# Side-chain changes in a minibinder against DifB

The target was the DifB protein, or possibly one domain of it: MPDATDKPGPKPKKPSRAAVAKWERVRAFALDLPGATEEFPWGESVAKIHKKVFVFLGVADGSYPLGVTVKLTDEVTHTHALTAPGAEPAGYGLGRSGWVRIPLEEKGAPSAELLCDWVEESYRTIAPKKRVAELDDTRSG

The starting design was an 84-residue minibinder: PSRKEAVEMLKKMAEKIAKELGDPEFEKHADKYISQVEAVGANPELSDKEFYAALDEAMKSFSRAVNPEDILFLIIEFRRLARQ

Structure prediction before any mutation:
């Protein structure tokens, strides 16, 4: 039996092609936002703006369950994201700051479009106003 | 990773964040975290579960002492280590 004081994390599995495709679309979207850069601080992808992470993209190689973590401070959006299958507030106090981890391999996982909307909202919360204005200019076109 | 590798990974990451921020108050808390992680790694009497539980307590203390958004990378990597 597993130890009652500790719960094992999800067992690594190769993610489905559909989950990987969704992840790749979300990653591409995040990195196309004004000033976004990608880093791999120990093999896991993050997207940053001005030294601040706005989305944790993780890995798609099956070594860890596929998911994204975003900061959502609007109460309605935050509550909506938490209804995604397996979604949970980020630990260690980050959930109070609006961070939500959203698994991508669960049945009923959000669409790529919705995930990208949440990534953009996280970006808008974290990025300097100048970068948000750049983004708005590309959308008003 | 081995316990030694996990400890070194967490220590190096906390050191990198502290250097990048350049904030003396953050550095004090990072040094305390590093000392706690070293002490956990040096205790051969811990089971694997006790080892990761002690690291979890160190992370909780660190995250209470600083803005947890400054240590997001460290928190995420620790959760990944603890699930393997």
């Amino acid at each position: 039996m597993p130890d009652a004081t500790d719960k094992p994390g999800p067992k690594p599995k190769k993610p489905s092609r559909a989950a990987v495709a969704k992840w790749e679309r979300v990653r591409a979207f995040a990195l196309d936002l004004p000033g976004a850069t990608e880093e791999f601080p120990w093999g896991e992808s993050v997207a940053k703006i001005h030294k601040k992470v706005f989305v944790f993209l993780g890995v798609a190689d099956g070594s860890y369950p596929l998911g994204v973590t975003v900061k959502l401070t609007d109460e309605v959006t935050h509550t909506h994201a938490l209804t995604a299958p397996g979604a949970e507030p980020a630990g260690y106090g980050l959930g109070r700051s609006g961070w939500v981890r959203i698994p991508l391999e669960e049945k009923g996982a959000p669409s790529a479009e919705l995930l990208c909307d949440w990534v953009e909202e996280s970006y808008r919360t974290i990025a300097p106003k100048k970068r948000v204005a750049e983004l708005d200019d590309t959308r008003s076109g | 990773p081995s316990r030694k590798e996990a400890v070194e990974m967490l220590k190096k990451m906390a050191e990198k964040i502290a250097k990048e921020l350049g904030d003396p108050e953050f550095e004090k808390h990072a040094d305390k975290y590093i000392s706690q992680v070293e002490a956990v790694g040096a205790n051969p009497e811990l089971s694997d579960k006790e080892f990761y539980a002690a690291l979890d307590e160190a992370m909780k203390s660190f995250s209470r002492a600083v803005n947890p958004e400054d240590i997001l990378f460290l928190i995420i990597e620790f959760r990944r280590l603890a699930r393997q």

All structures and binding outcomes here were computed predictions, and none was measured in an experiment.

The site on DifB combined a hydrophobic strand surface (Val46, Val53, Phe56, Trp99) with helical Leu94 and loops bearing Trp42, Tyr64 and Tyr92. Its charged residues included Glu44, Lys71 and Glu88. The binder's fourth helix made most of the contacts, while its third helix met target Tyr92 and its first touched target Trp42. Each design below carried one binder mutation and was compared with the baseline, the best design up to that point.

## 1. Met59→Asp

The predicted effect of Met59→Asp was strongly negative. Methionine in the third helix had rested against target Tyr92, and with aspartate the binder could not be placed reliably. A short, charged side chain probably made a poor partner for the aromatic ring.

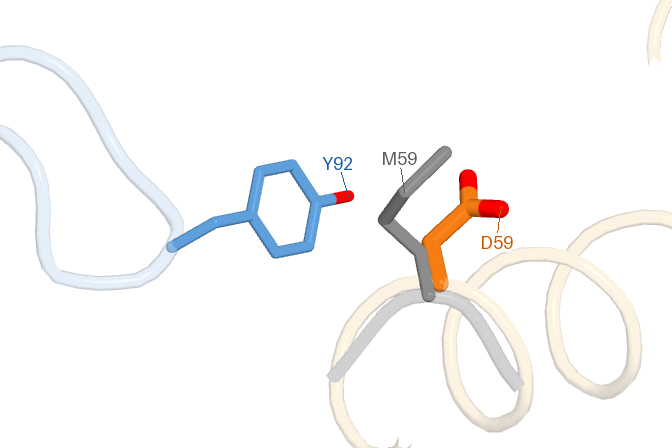
Met59→Asp laid onto the earlier pose beside target Tyr92, with the old side chain gray, the new one orange and target residues blue. Throughout, dashed lines are the polar contacts of just the one model drawn; the discussion ignores those that don't recur across predictions.

## 2. Ser63→Lys

Ser63→Lys was heavily disfavored by the calculation. The binder's serine had also touched target Tyr92, but lysine left the complex without a dependable arrangement. There may have been too little room for a long, charged residue.

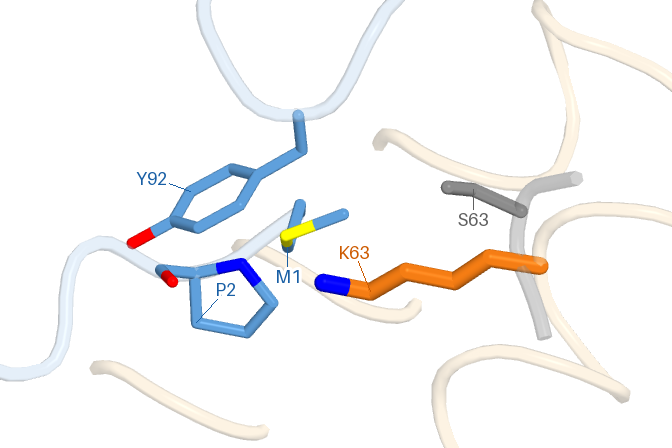
Ser63→Lys with target Met1, Pro2 and Tyr92.

## 3. Glu69→Phe

Glu69→Phe had a large negative predicted effect. Early in the fourth helix, glutamate had formed a salt bridge with target Lys71, hydrogen-bonded to Trp99 and touched Ser97. Phenylalanine can supply neither polar interaction, which may explain why no convincing complex emerged.

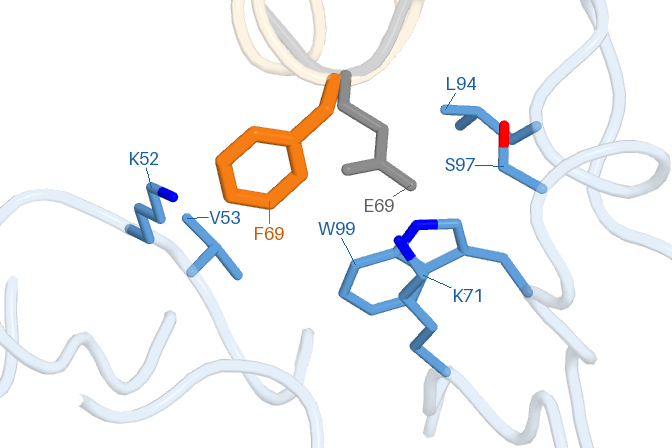
Glu69→Phe near target Lys71, Ser97 and Trp99.

## 4. Arg83→Asp

The calculation favored Arg83→Asp, which entered the baseline. Near the binder's C-terminus, aspartate kept arginine's contact with target Pro10 and its hydrogen bond to Tyr64, but gave up the Gly9 contact and the Glu88 salt bridge. These losses do not explain the gain, though a shorter side chain may have fitted more easily.

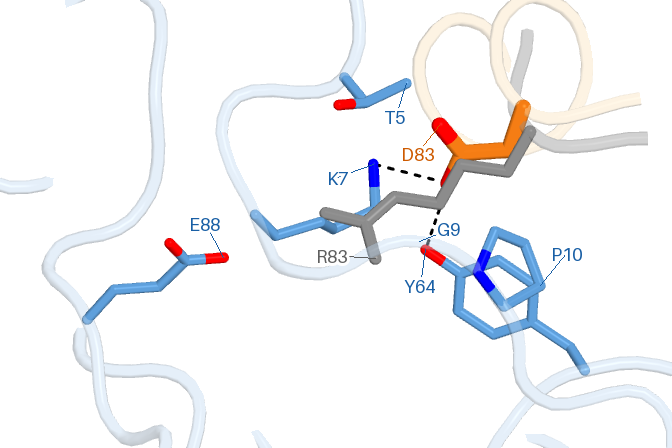
Arg83→Asp with target Gly9, Pro10, Tyr64 and Glu88.

## 5. Phe73→Asp

For Phe73→Asp, the predicted effect was negative. The fourth-helix ring had covered target Pro41, Val46, Val53 and Phe56, whereas aspartate paired with target Lys48. Neither that salt bridge nor a new hydrogen bond from binder Arg80 to the target Trp42 backbone seemed to repay the lost packing.

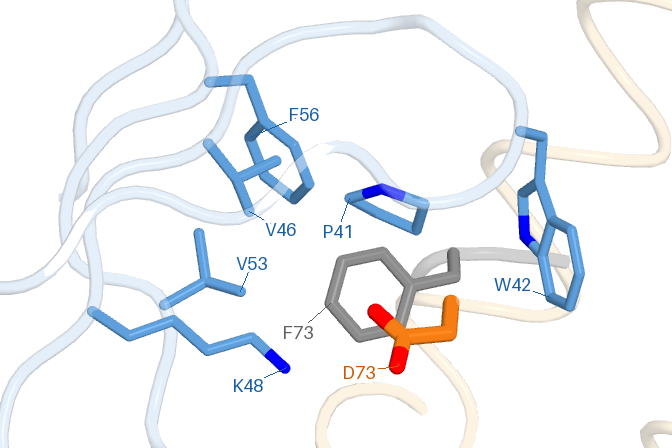
Phe73→Asp among target Pro41, Val46, Lys48, Val53 and Phe56.

## 6. Asp83→Leu

Asp83→Leu was disfavored by the calculation. Leucine still touched target Tyr64, but lost the hydrogen bond to it and the contact with Pro10. Its greater bulk may have been awkward at this end of the helix.

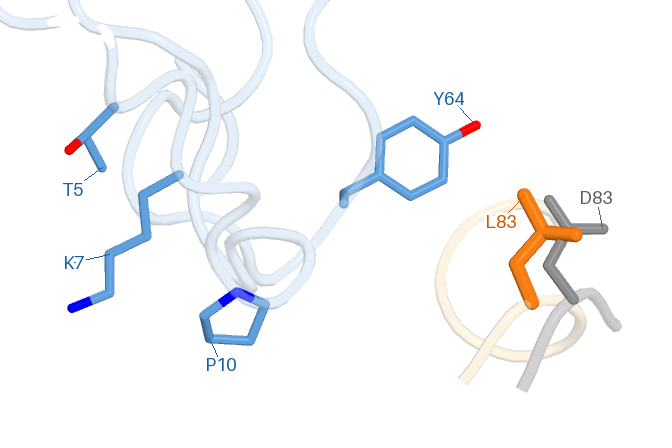
Asp83→Leu beside target Pro10 and Tyr64.

## 7. Ile76→Gly

The predicted effect of Ile76→Gly was sharply negative. Isoleucine had lain against target Phe56, while glycine only grazed Trp42. The binder shifted, and its Arg80 lost both the salt bridge to target Glu44 and the contact with Tyr64. Glycine probably left a cavity and may have loosened the fourth helix.

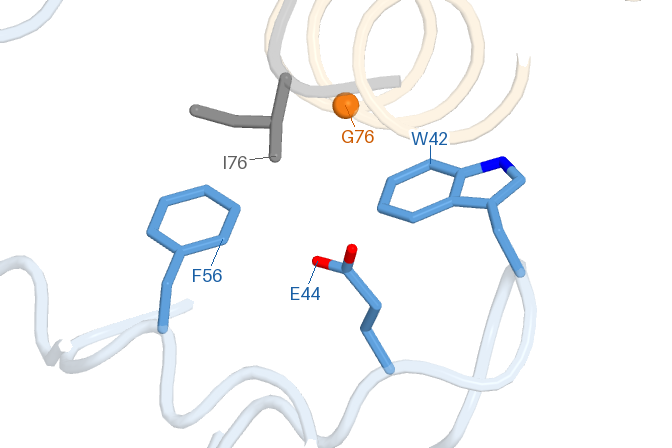
Ile76→Gly with target Trp42, Glu44 and Phe56.

## 8. Met59→Ile

The calculation strongly disfavored Met59→Ile. Isoleucine still met target Tyr92, but binder Ser63 lost that ring and binder Pro68 lost target Gly93. Hydrophobicity alone seemed insufficient: a side chain branched close to the backbone may not settle as flexible methionine does.

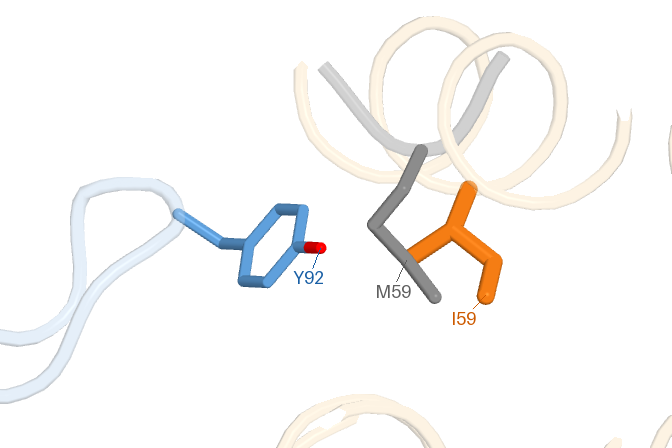
Met59→Ile next to target Tyr92.

## 9. Phe73→Leu

On this baseline, Phe73→Leu had a strongly negative predicted effect. Phenylalanine had spanned target Pro41, Val46, Val53 and Phe56, and with leucine the binder's placement became uncertain. The smaller residue may have covered too little of the patch, given the neighbors it had in this design.

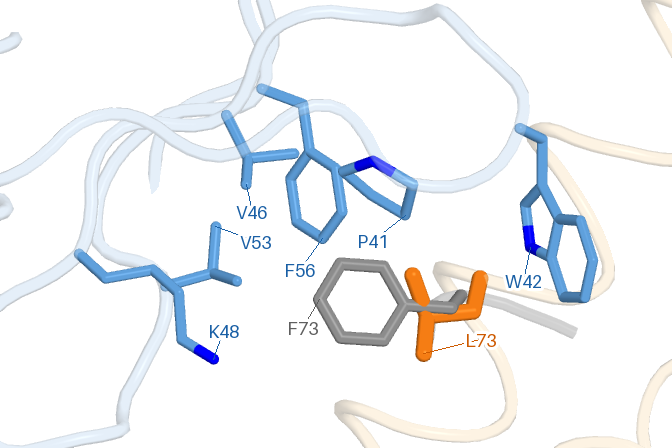
Phe73→Leu among target Pro41, Val46, Val53 and Phe56.

## 10. Glu77→Leu

The predicted effect of Glu77→Leu was positive, and the mutation was carried forward. Glutamate in the fourth helix had touched target Trp42 while lying close to the like-charged Glu44. Leucine kept the tryptophan contact and presumably relieved the repulsion. Nearby packing changed too: binder Ile76 reached target Glu44, while binder Glu69, Leu72 and Phe73 lost target Ser97, Trp99 and Val53, respectively.

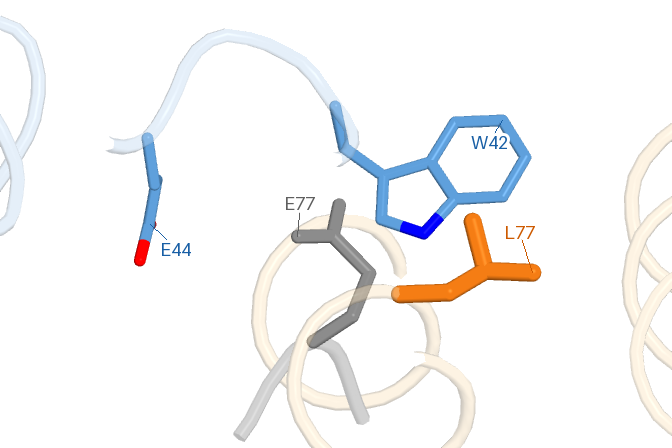
Glu77→Leu with target Trp42 and Glu44.

## 11. Phe73→Thr

Phe73→Thr was strongly disfavored by the calculation. In the new baseline, phenylalanine touched target Pro41 and Val46, with a backbone hydrogen bond to Trp42. Threonine yielded no trustworthy complex, perhaps being too small and polar for this patch.

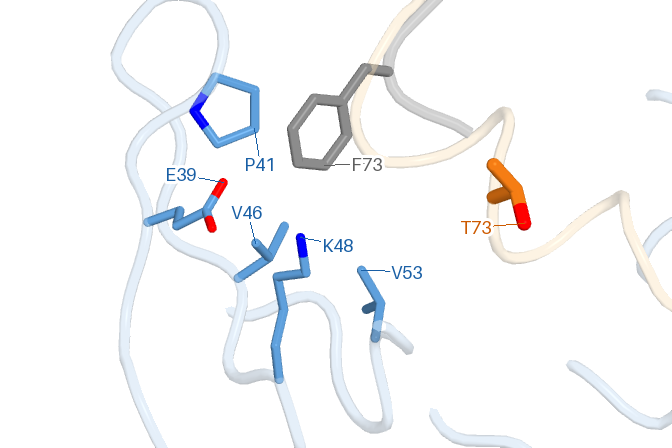
Phe73→Thr laid onto the earlier pose, near target Pro41, Val46 and Val53.

## 12. Asp56→Glu

The predicted effect of Asp56→Glu was essentially neutral, so the baseline kept aspartate. Both acids touched and hydrogen-bonded to target Tyr92 from the third helix, suggesting that the extra length was tolerated. Binder Arg80 gained contact with target Trp42 without evident benefit.

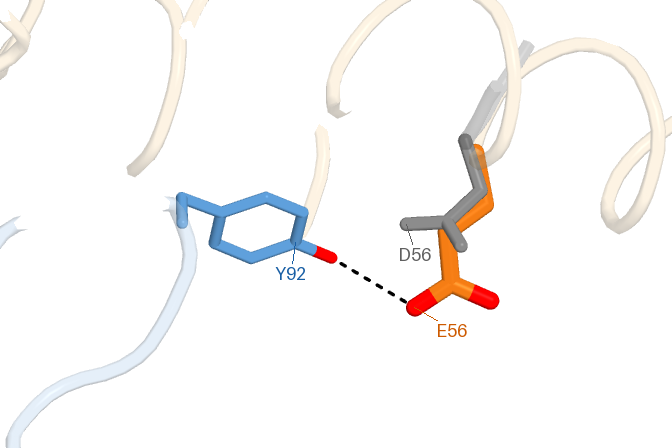
Asp56→Glu beside target Tyr92.

## 13. Phe73→Leu

Made on the baseline containing Leu77, Phe73→Leu was favored by the calculation and retained. Leucine met target Trp42 and Val53 in place of Pro41 and Val46. Binder Glu69 and Leu72 regained target Ser97 and Trp99, and binder Arg79 gained a salt bridge to target Glu88, although binder Leu72 and Ile76 lost target Phe56 and Glu44.

This design differed from design 9 only at position 77, about one helical turn away. With leucine there, the helix may have been free to settle in a way that suited the smaller residue at 73.

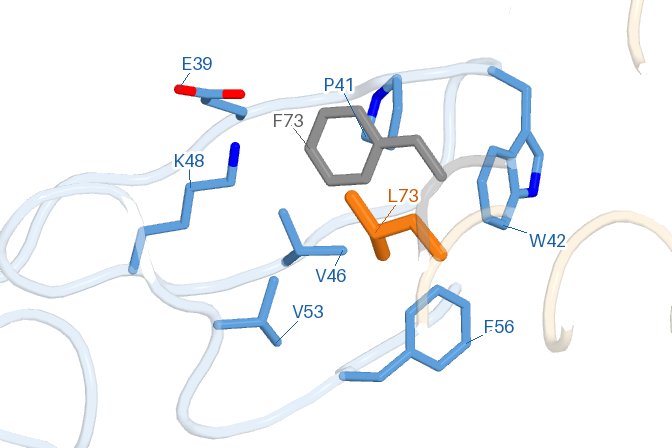
Phe73→Leu with target Pro41, Trp42, Val46 and Val53.

## 14. Arg79→Glu

Arg79→Glu produced a large negative predicted effect. The fourth-helix arginine had paired with target Glu88, and reversing its charge left no reliable binding geometry. An attraction had probably become a repulsion.

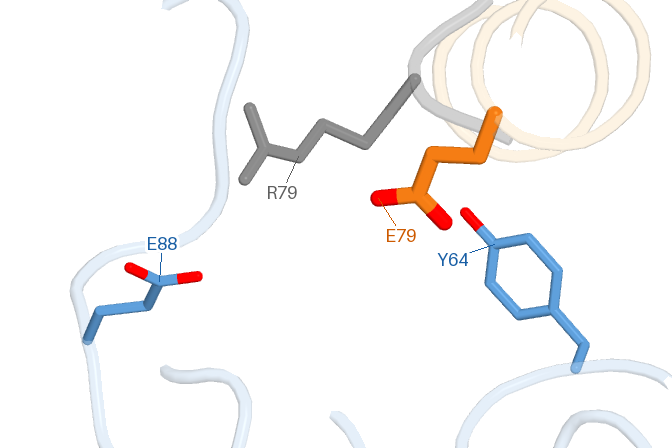
Arg79→Glu near target Tyr64 and Glu88.

## 15. Asp83→Ala

The calculation was about indifferent to Asp83→Ala, and aspartate stayed. Alanine touched target Tyr64 without the hydrogen bond, and binder Arg79 gained contact with target Tyr92. Alongside the arginine and leucine results, this suggested that small size mattered more here than the bond.

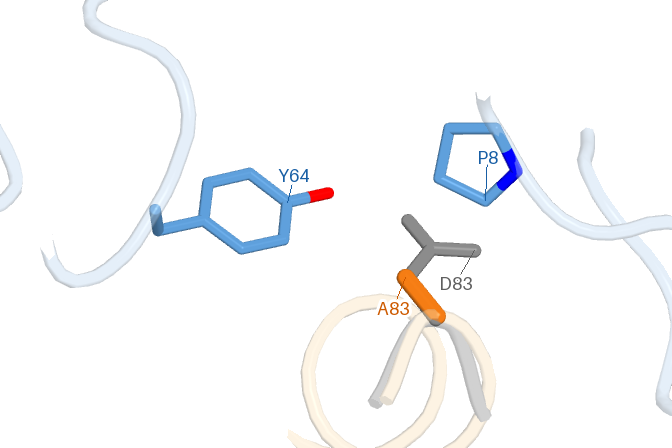
Asp83→Ala with target Pro8 and Tyr64.

## 16. Leu72→Arg

Leu72→Arg was heavily disfavored by the calculation. From the fourth helix, leucine had nestled among target Val53, Leu94 and Trp99. The arginine variant could not be positioned with confidence, plausibly because burying a charge among these residues is costly.

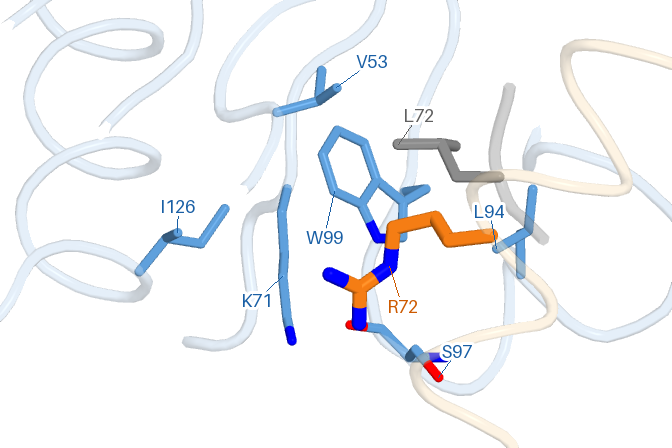
Leu72→Arg laid onto the earlier pose, with target Val53, Lys71, Leu94 and Trp99.

## 17. Asp56→Ile

For Asp56→Ile, the predicted effect was negative. Isoleucine lost the hydrogen bond to target Tyr92 and scarcely reached that residue, while packing along the binder's fourth helix rearranged. Since glutamate had served as well as aspartate, a hydrogen-bond acceptor appeared useful here.

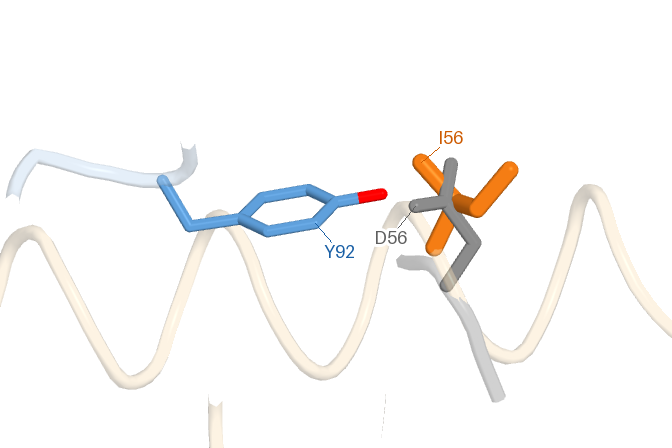
Asp56→Ile next to target Tyr92.

## 18. Lys60→Tyr

The calculation strongly disfavored Lys60→Tyr. Lysine in the third helix had leaned on target Tyr92, but the new tyrosine met target Gly93 and Arg96, with the binder in a different pose. The broad ring may not have fitted where the slender chain had.

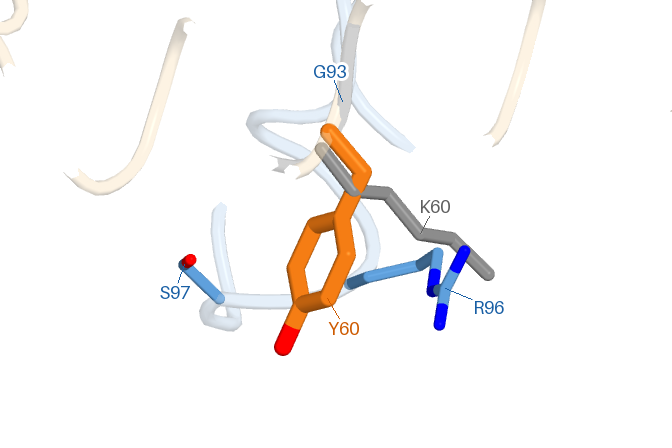
Lys60→Tyr with the old binder laid onto the new pose, near target Gly93, Arg96 and Ser97.

## 19. Arg79→Leu

The predicted effect of Arg79→Leu was strongly negative. Leucine could not replace the salt bridge to target Glu88, and the complex was poorly defined. With both acidic and neutral replacements faring badly, the positive charge itself seemed important.

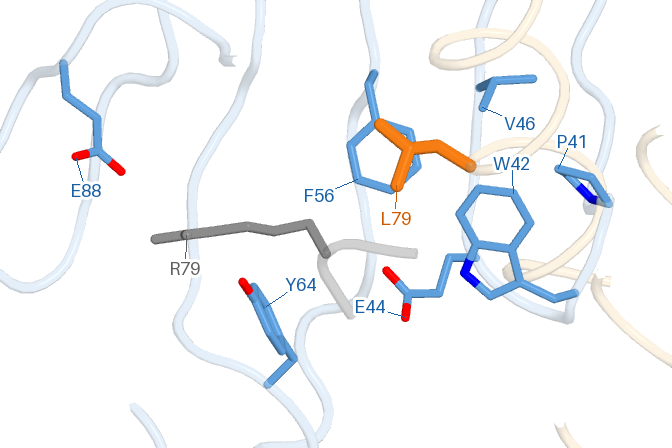
Arg79→Leu laid onto the earlier pose, with target Phe56, Tyr64 and Glu88.

## What DifB wants from a binder

The best overall was design 13, carrying Phe73→Leu + Glu77→Leu + Arg83→Asp. The calculation strongly favored it over the start and predicted its interface with confidence.

Its sequence was: PSRKEAVEMLKKMAEKIAKELGDPEFEKHADKYISQVEAVGANPELSDKEFYAALDEAMKSFSRAVNPEDILLLIILFRRLADQ

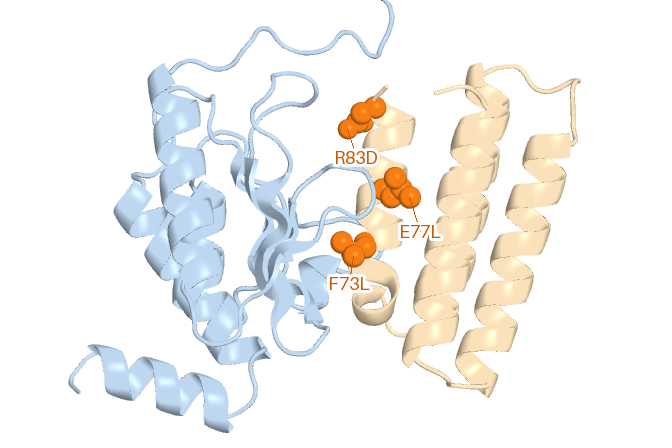
The whole final complex, with the target pale blue, the binder pale orange and side chains that differ from the start as orange spheres.

Along the binder's fourth helix, the predictions favored a hydrophobic face of Leu72, Leu73, Ile76 and Leu77 against target Trp42, Val53, Phe56, Leu94 and Trp99. Leucine was preferred to phenylalanine at 73 only with Leu77 present. Complementary charges flanked this face, with binder Glu69 meeting target Lys71 and binder Arg79 meeting target Glu88. A small residue, aspartate or alanine, suited position 83.

Around target Tyr92, the predictions favored an acid at binder position 56, methionine at 59, lysine at 60 and serine at 63. They disfavored added bulk at 60 or 63, branching or charge at 59, charges or a glycine on the hydrophobic face, and removal of the charge at 69 or 79.